Interviewer: A proline sits in a loop of this site, between a helix and a strand, on a bacterial phosphoesterase. The binder is a nanobody, numbered sequentially along its chain.

Target: MRIGVISDTHLPGYSNRLKKIVERYFSDVDLILHAGDLVDLGVLEVFGERPVKAVCGNMDPLSVRRVLPDRLILEIKGFRLGIMHGWGSGANLEEKLYSVLGPVDCLIYGHTHFPVNRKKEGVLFFNPGSALEKRYAPVNTVGILEIGEAITGNILKIEIEKEP

Starting nanobody: QVQLQESGGGSVQPGGSLTLSCAASGYPFKHLAMGWFRQAPGKENEGVAAINSSGGRTTYADSVKGRFTISRDNAKDTVYLRMNSLKPEDTAIYYCASALTINLRPEYYDYWGQGTQVTVSS

Modelled complex:
Amino acid sequence: MRIGVISDTHLPGYSNRLKKIVERYFSDVDLILHAGDLVDLGVLEVFGERPVKAVCGNMDPLSVRRVLPDRLILEIKGFRLGIMHGWGSGANLEEKLYSVLGPVDCLIYGHTHFPVNRKKEGVLFFNPGSALEKRYAPVNTVGILEIGEAITGNILKIEIEKEP
Amino acid sequence: QVQLQESGGGSVQPGGSLTLSCAASGYPFKHLAMGWFRQAPGKENEGVAAINSSGGRTTYADSVKGRFTISRDNAKDTVYLRMNSLKPEDTAIYYCASALTINLRPEYYDYWGQGTQVTVSS
């Protein structure tokens, strides 16, 4: 099973650029996970008929927070995936998130805009980075999770030409 | 949070018609896909029909195509299921649910109503 993972899109609505990113990098995924900071639910229209699960982030307004939970636990092929955006300065963020989500095989988060794909003490920590944010992200990225006999992650650098 | 309330269920004879309604409250209905699902006694929950946020795209289970029509009114925050040519096998509790994108897979729906009973018997 392939899962597209995206975070920190920070868009006021529909975006042709995000649609191109989804079509190029998520064309063959079974599920999309959005780890928060959408800013507007209208952005979700770019995903088309691909199943989407999402959490809210710290920059999401009340209109988003009324619809999206602040955390999710998904059970996929016998694995537990925990999803939460994150908060604060980023110091010890993975430990803070683990204490909130509890035991998981994969912990998915956003907030920092830095991609993370690393295993620690049997847990895969996965942050797709920011797909579109220019000011605070070193590069724009998305993530792919592959779930089979194990969970593996891959961070993809976005190489779509930026619009003026 | 989104709250969903179904209405319009009841008993009908085979060949009859019913229209179910699902009123949403507590938020931005116009940005959500909506679906109708049903569960007969002892069976798993199955997708019946779904409609995207704008209403421009719909999908149906094969067992109901041509008989059921899903629609929505975003000004009233309401989704409908018009059921014609009802059969005994349509007997179930019908649920409305919301998701971020259109599909007939109950595991991808986030918020659920309490259900309304539809009974088709002679």
């Amino acid at each position: 099973m392939r899962i597209g993972v995206i975070s920190d899109t920070h868009l006021p609505g529909y975006s042709n650029r995000l649609k191109k990113i989804v079509e190029r990098y998520f064309s063959d995924v079974d599920l999309i996970l959005h780890a928060g900071d959408l800013v507007d639910l209208g952005v979700l229209e770019v995903f088309g008929e691909r199943p989407v699960k999402a959490v809210c982030g710290n920059m999401d307004p009340l209109s988003v927070r009324r619809v999206l939970p602040d955390r999710l636990i998904l059970e996929i092929k016998g694995f537990r995936l925990g999803i939460m955006h994150g908060w604060g300065s980023g110091a010890n963020l993975e430990e803070k998130l683990y204490s909130v989500l509890g035991p998981v095989d994969c912990l998915i988060y956003g907030h920092t805009h830095f991609p993370v794909n690393r295993k620690k003490e049997g847990v895969l920590f996965f942050n797709p980075g920011s797909a579109l944010e220019k000011r605070y992200a070193p590069v724009n990225t998305v993530g792919i999770l592959e779930i089979g006999e194990a969970i593996t992650g891959n961070i993809l650098k976005i190489e779509i030409e930026k619009e003026p | 949070q989104v709250q969903l309330q179904e209405s319009g269920g009841g008993s009908v004879q085979p060949g009859g018609s019913l229209t179910l309604s699902c009123a949403a409250s507590g938020y931005p209905f116009k940005h959500l896909a909506m679906g109708w699902f049903r569960q007969a006694p002892g069976k798993e929950n199955e997708g019946v029909a779904a409609i995207n946020s704008s209403g421009g795209r719909t999908t149906y289970a094969d067992s109901v195509k041509g008989r059921f029509t899903i629609s929505r009114d975003n000004a009233k925050d309401t989704v409908y299921l018009r059921m014609n040519s009802l059969k005994p096998e349509d007997t179930a509790i019908y649920y409305c649910a919301s998701a971020l994108t259109i599909n007939l897979r109950p595991e991808y729906y986030d918020y659920w109503g309490q259900g309304t009973q539809v009974t088709v018997s002679s």

What lies around that proline?

Designer: The target's P51 has E49 and R50 before it and a strand carrying V52 and K53 after it. Helices contribute L41, L44, E45 and V67. Every structure and outcome here is computational: a prediction, rather than an assay, decides each verdict.

Interviewer: The first mutant is E107D in CDR3, where the glutamate only grazes target K53. Is it predicted to strengthen the binder's hold?

Designer: No, predicted binding gets weaker. The shorter aspartate keeps the charge and also just grazes K53, so the contacts don't explain the drop.

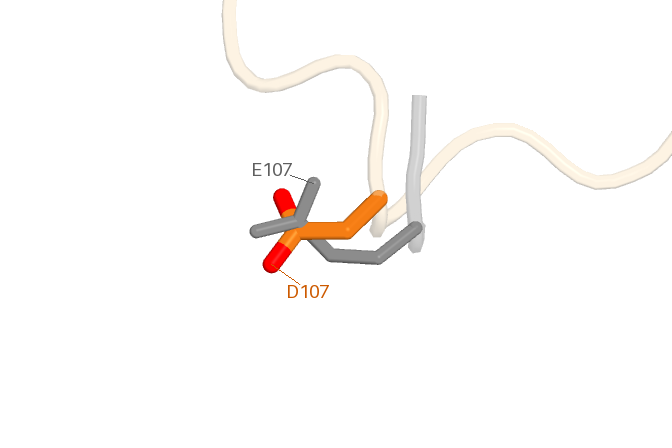
E107D with no target residue close enough to draw, in a scheme where old side chains are gray, new ones orange and target residues blue. Here and below, any dashes link polar atoms that lie close in one sampled model; the discussion ignores those that don't recur across predictions.

Interviewer: In CDR3, T101 packs against target V52 and hydrogen-bonds to the backbone of R50 and V52. Is T101V beneficial, detrimental or neutral in the prediction?

Designer: Severely detrimental, and the binder has no reliable pose. Valine has nearly threonine's shape but a methyl in place of the hydroxyl, which suggests that hydrogen bonding to the target backbone anchors this loop.

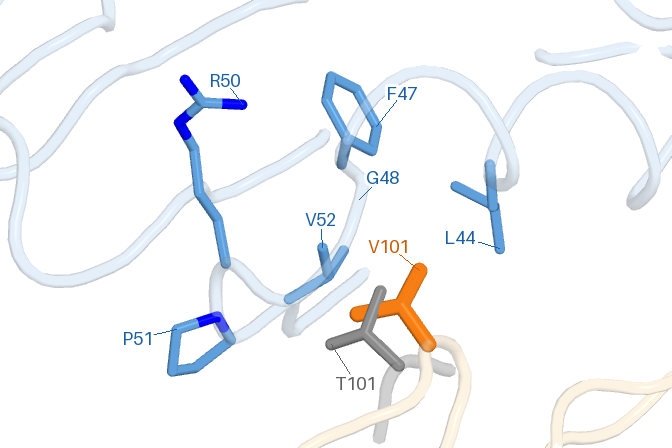
T101V beside target L44, F47, G48, R50, P51 and V52.

Interviewer: Next is R57H/Y111V. R57 in CDR2 brushes target E49, and Y111 in CDR3 hydrogen-bonds to the backbone of target V67. Improvement or regression?

Designer: A predicted regression, with no trustworthy pose. Valine has no hydroxyl to offer, and histidine is shorter than arginine and mostly uncharged. Either could matter, and this pair can't separate them.

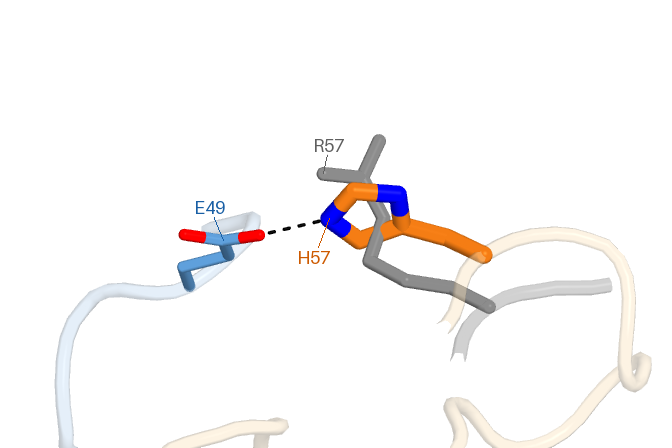
R57H near target E49.

Interviewer: G26 in CDR1 makes only glancing contact with target R66. Is G26I expected to bind more strongly than the best design so far?

Designer: No, about equally. Isoleucine finds no lasting contact, so the added hydrocarbon seems to have nothing to bury against. The starting design stays in place.

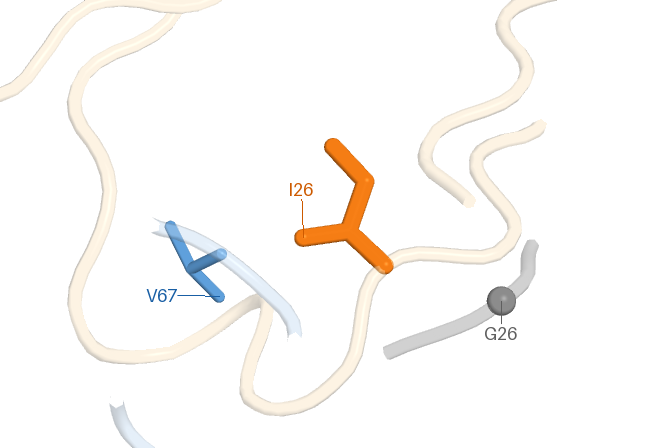
G26I near target V67, with the old binder laid onto the new pose.

Interviewer: N103 in CDR3 has no consistent contact with the target. Does N103F send predicted binding up, down or leave it flat?

Designer: Sharply up, and it becomes the best design so far. F103 packs against target P51, and aromatic faces often stack well on proline rings, which is the likely benefit. Elsewhere, binder Y27 gains a hydrogen bond to the backbone of target V67 and binder H31 packs against V67, while T101 loses its bond to the V52 backbone.

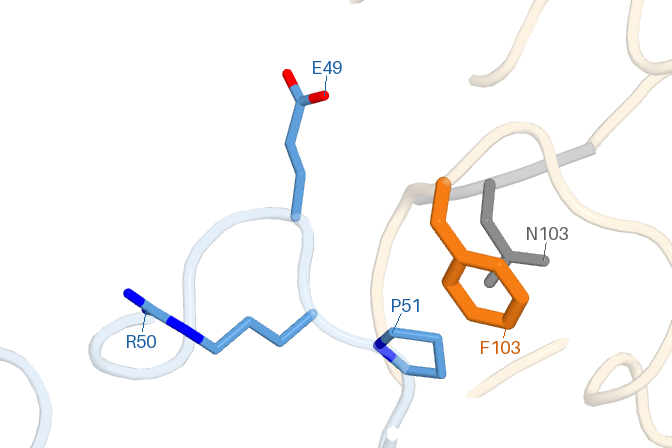
N103F beside target E49, R50 and P51.

Interviewer: With F103 carried forward, binder H31 in CDR1 lies against target L41 and V67. Does H31F make a better binder in the model?

Designer: No, they're on par. Phenylalanine covers the same two residues, while binder Y27 stops packing on V67. Either ring appears to serve here, and H31 stays.

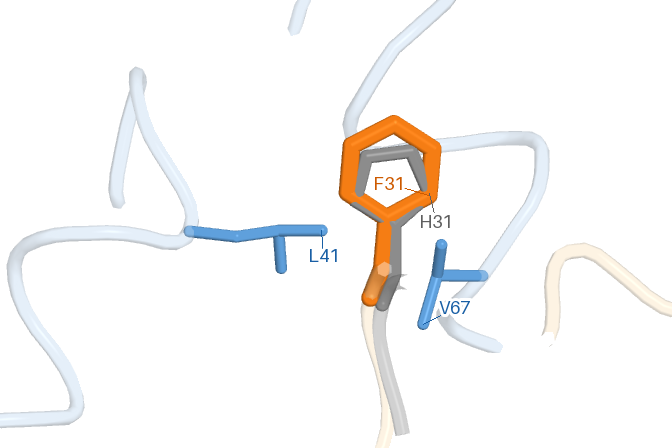
H31F with target L41 and V67.

Interviewer: F103L replaces the ring that rests on target P51. Does it tighten the predicted grip?

Designer: No, predicted binding gets much weaker, and the pose becomes uncertain. Leucine is hydrophobic too but has no flat face, so hydrophobicity alone is apparently not enough beside this proline.

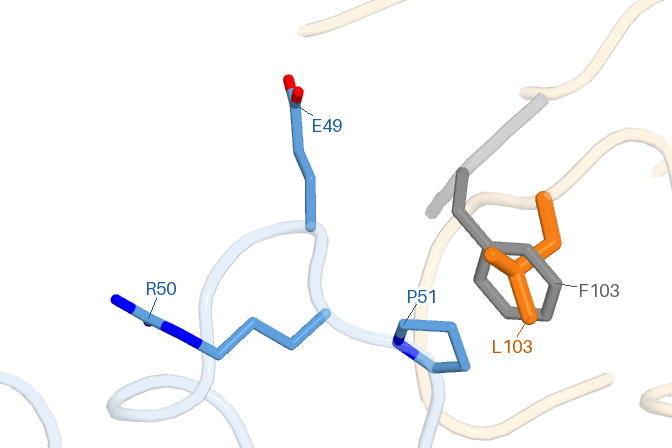
F103L beside target E49, R50 and P51.

Interviewer: In the best design so far, L32 in CDR1 only skims target V67. Which label fits L32W?

Designer: Beneficial, by prediction, so it is kept. W32 packs against V67, probably because the larger indole spans a gap that leucine leaves. The gain comes even though binder Y27 loses its packing and hydrogen bond with V67, and binder L100 stops packing against target V52.

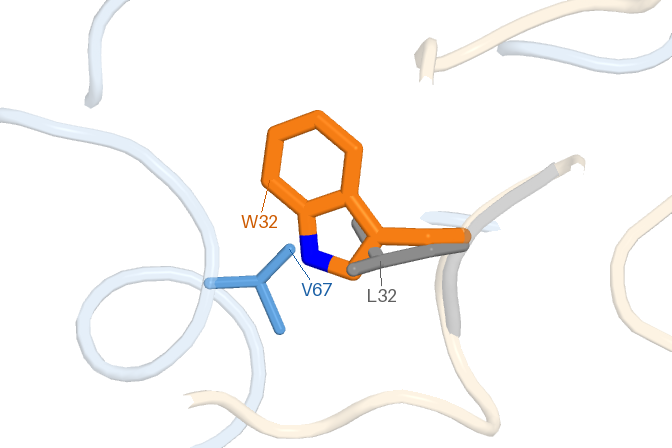
L32W next to target V67.

Interviewer: Now F103V, again at the phenylalanine on target P51. Is that an improvement or a regression?

Designer: A large predicted regression, with no dependable pose. Valine, like leucine, fails to stand in for the ring, which supports an aromatic preference. The original asparagine allows a pose without any ring, though, so lost stacking may not be the whole reason.

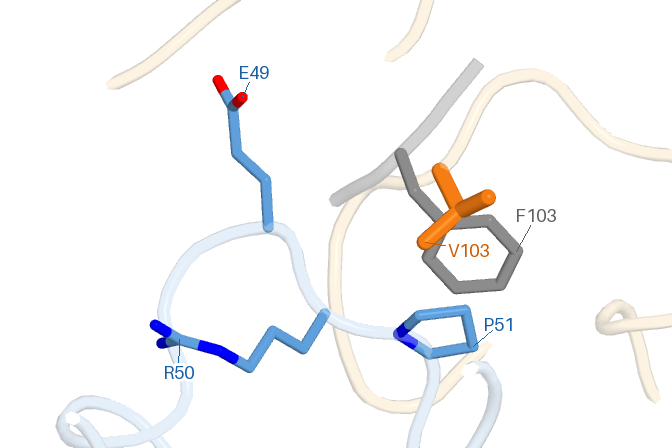
F103V beside target E49, R50 and P51.

Interviewer: T59 in CDR2 packs against target E49. Is T59S a stronger binder in the model?

Designer: No, equivalent. Serine hydrogen-bonds to E49, and binder Y108 stops packing against target K53. A polar contact seems to make up for the lost packing, and T59 remains.

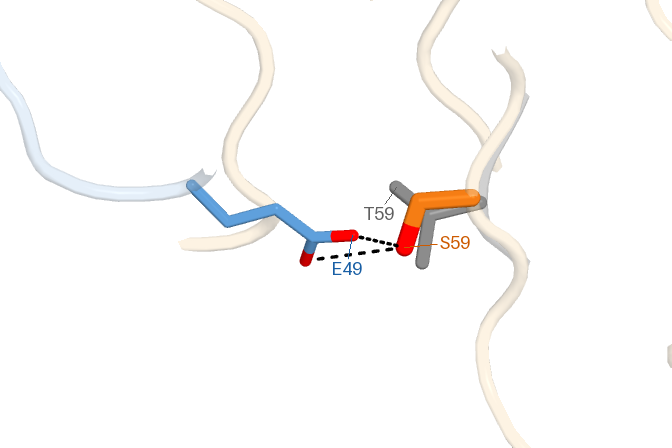
T59S next to target E49.

Interviewer: I102F/Y108W changes two CDR3 residues. I102 packs against target E49. Y108 packs against target M1, L31, P51 and K53, and has a backbone hydrogen bond with K53. Up, down or flat?

Designer: Predicted binding goes up, and both mutations carry forward. F102 still lies against E49. W108 keeps M1, L31, P51 and the backbone bond, and packs against target I76 instead of K53. CDR2 also engages: binder N52 hydrogen-bonds to target E45, R57 to the E45 backbone, and T59 to E49. The broad indole plausibly suits that hydrophobic patch, but neither mutation can take the credit alone.

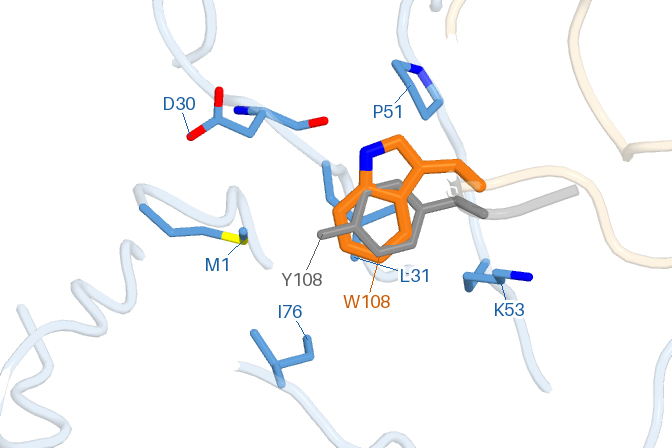
Y108W among target M1, D30, L31, P51, K53 and I76.

Interviewer: Take N52S/W108L, which changes the binder asparagine bonded to target E45 and the tryptophan covering that patch. Is this the better binder?

Designer: No, it's predicted to be poorer. S52 has no stable contact. L108 keeps P51 and the backbone bond with K53 but gives up target M1, L31 and I76, while binder R105 gains a hydrogen bond to the backbone of target D30. Both smaller side chains seem to fall short, and their shares of the loss are unknown.

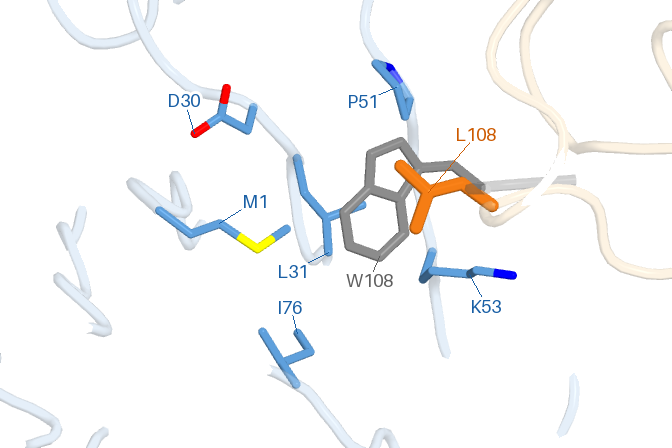
W108L among target M1, D30, L31, P51, K53 and I76.

Interviewer: In CDR3, L100 packs against target L44, K53 and L68, and R105 forms a salt bridge with target D30. Does L100E/R105H strengthen the modelled hold?

Designer: No, it gets far weaker, with no credible pose. Glutamate brings a charge into a largely hydrophobic spot, and histidine is a poor salt-bridge partner. I suspect the buried charge, but the two changes come together.

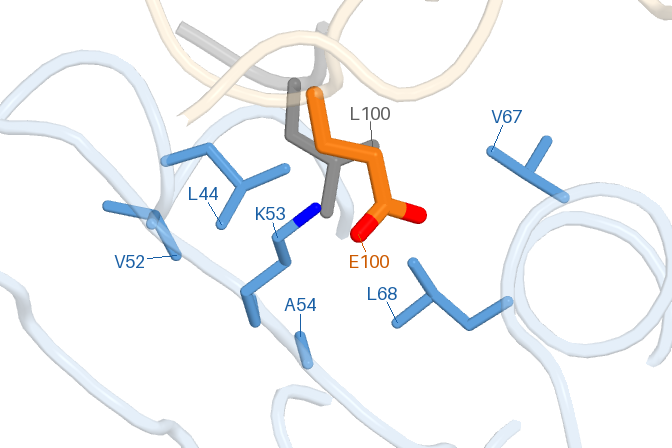
L100E laid onto the earlier design's pose, among target L44, V52, K53, A54, V67 and L68.

Interviewer: R105K alters only the arginine paired with target D30. Beneficial, detrimental or neutral?

Designer: Neutral in the prediction, so R105 stays. Lysine keeps the positive charge but makes no persistent contact, which implies that this particular salt bridge contributes little.

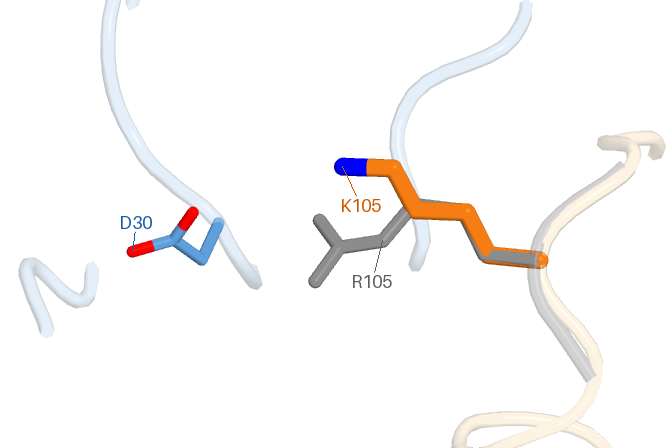
R105K near target D30.

Interviewer: T59S comes up again, now that T59 both packs against target E49 and hydrogen-bonds to it. Improvement or regression?

Designer: Neither; it's predicted to perform on par. Serine keeps the hydrogen bond and drops the packing. Threonine's methyl looks dispensable in both backgrounds, though T59 is retained.

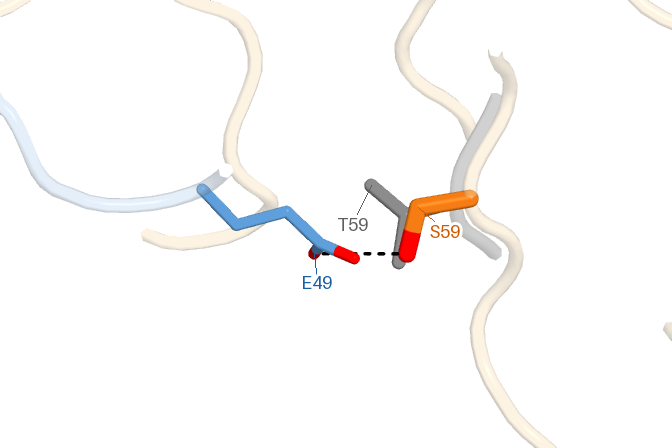
T59S with target E49.

Interviewer: L100D changes only the leucine seated against target L44, K53 and L68. Is it expected to bind more strongly?

Designer: No, far more weakly, and the pose can't be trusted. An acid here is damaging by itself, consistent with the glutamate in the double mutant. Stripping water from a carboxylate among leucines is probably too costly, even with K53 nearby.

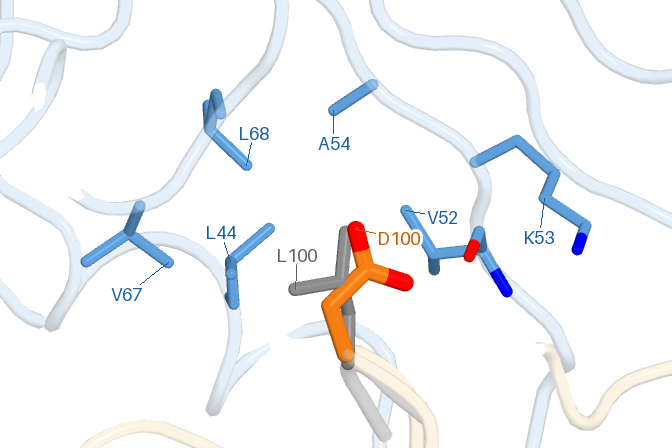
L100D laid onto the earlier design's pose, among target L44, V52, K53, A54, V67 and L68.

Interviewer: Binder F102 rests against target E49. Does F102W move predicted binding up, down or leave it flat?

Designer: Flat. Tryptophan spreads over target E45, G48 and E49, but binder R57 loses both its salt bridge with E45 and its hydrogen bond to that residue's backbone. The gains and losses may cancel, and F102 stays.

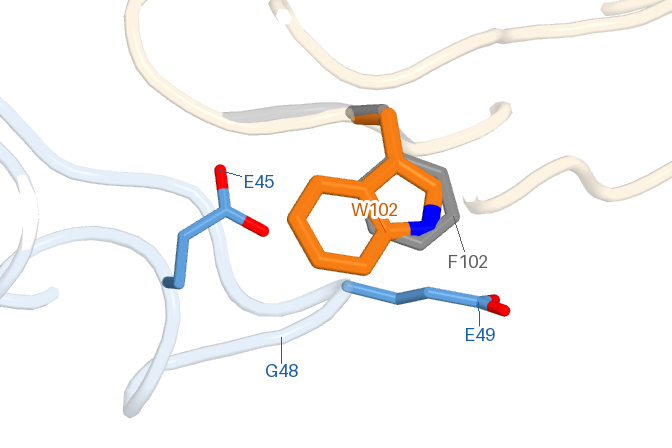
F102W beside target E45, G48 and E49.

Interviewer: Which design is best overall?

Designer: The one carrying L32W/I102F/N103F/Y108W. It is predicted to bind far better than the start, with a confidently modelled interface.

Final nanobody: QVQLQESGGGSVQPGGSLTLSCAASGYPFKHWAMGWFRQAPGKENEGVAAINSSGGRTTYADSVKGRFTISRDNAKDTVYLRMNSLKPEDTAIYYCASALTFFLRPEWYDYWGQGTQVTVSS

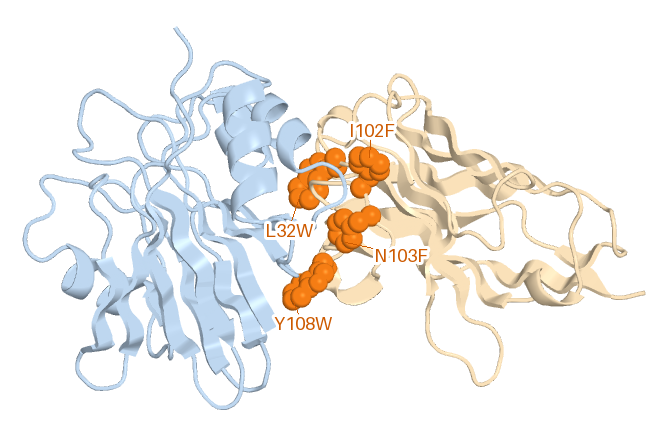
The final complex, with the target pale blue, the binder pale orange and side chains that differ from the start as orange spheres.

Interviewer: So what does this target want from a binder?

Designer: The predictions favor an interface led by CDR3. They want a hydrophobic leucine at binder position 100 against target L44 and L68, a threonine at 101 bonding to the R50 and V52 backbone, and an aromatic ring at 103 on P51. Tryptophan at 32 covers target V67. Phenylalanine at 102 and tryptophan at 108 are favored as a pair, the first on E49 and the second across M1, L31, P51 and I76.

Polar contacts surround that core: binder N52, R57 and T59 meet target E45 and E49, and binder D110 pairs with K53. Binder positions 26, 31, 59 and 105 tolerate the conservative or peripheral swaps G26I, H31F, T59S and R105K without predicted gain, as 102 does tryptophan. The predictions argue against acids at 100, losing the hydroxyl at 101, leucine or valine at 103, and shortening E107 to aspartate.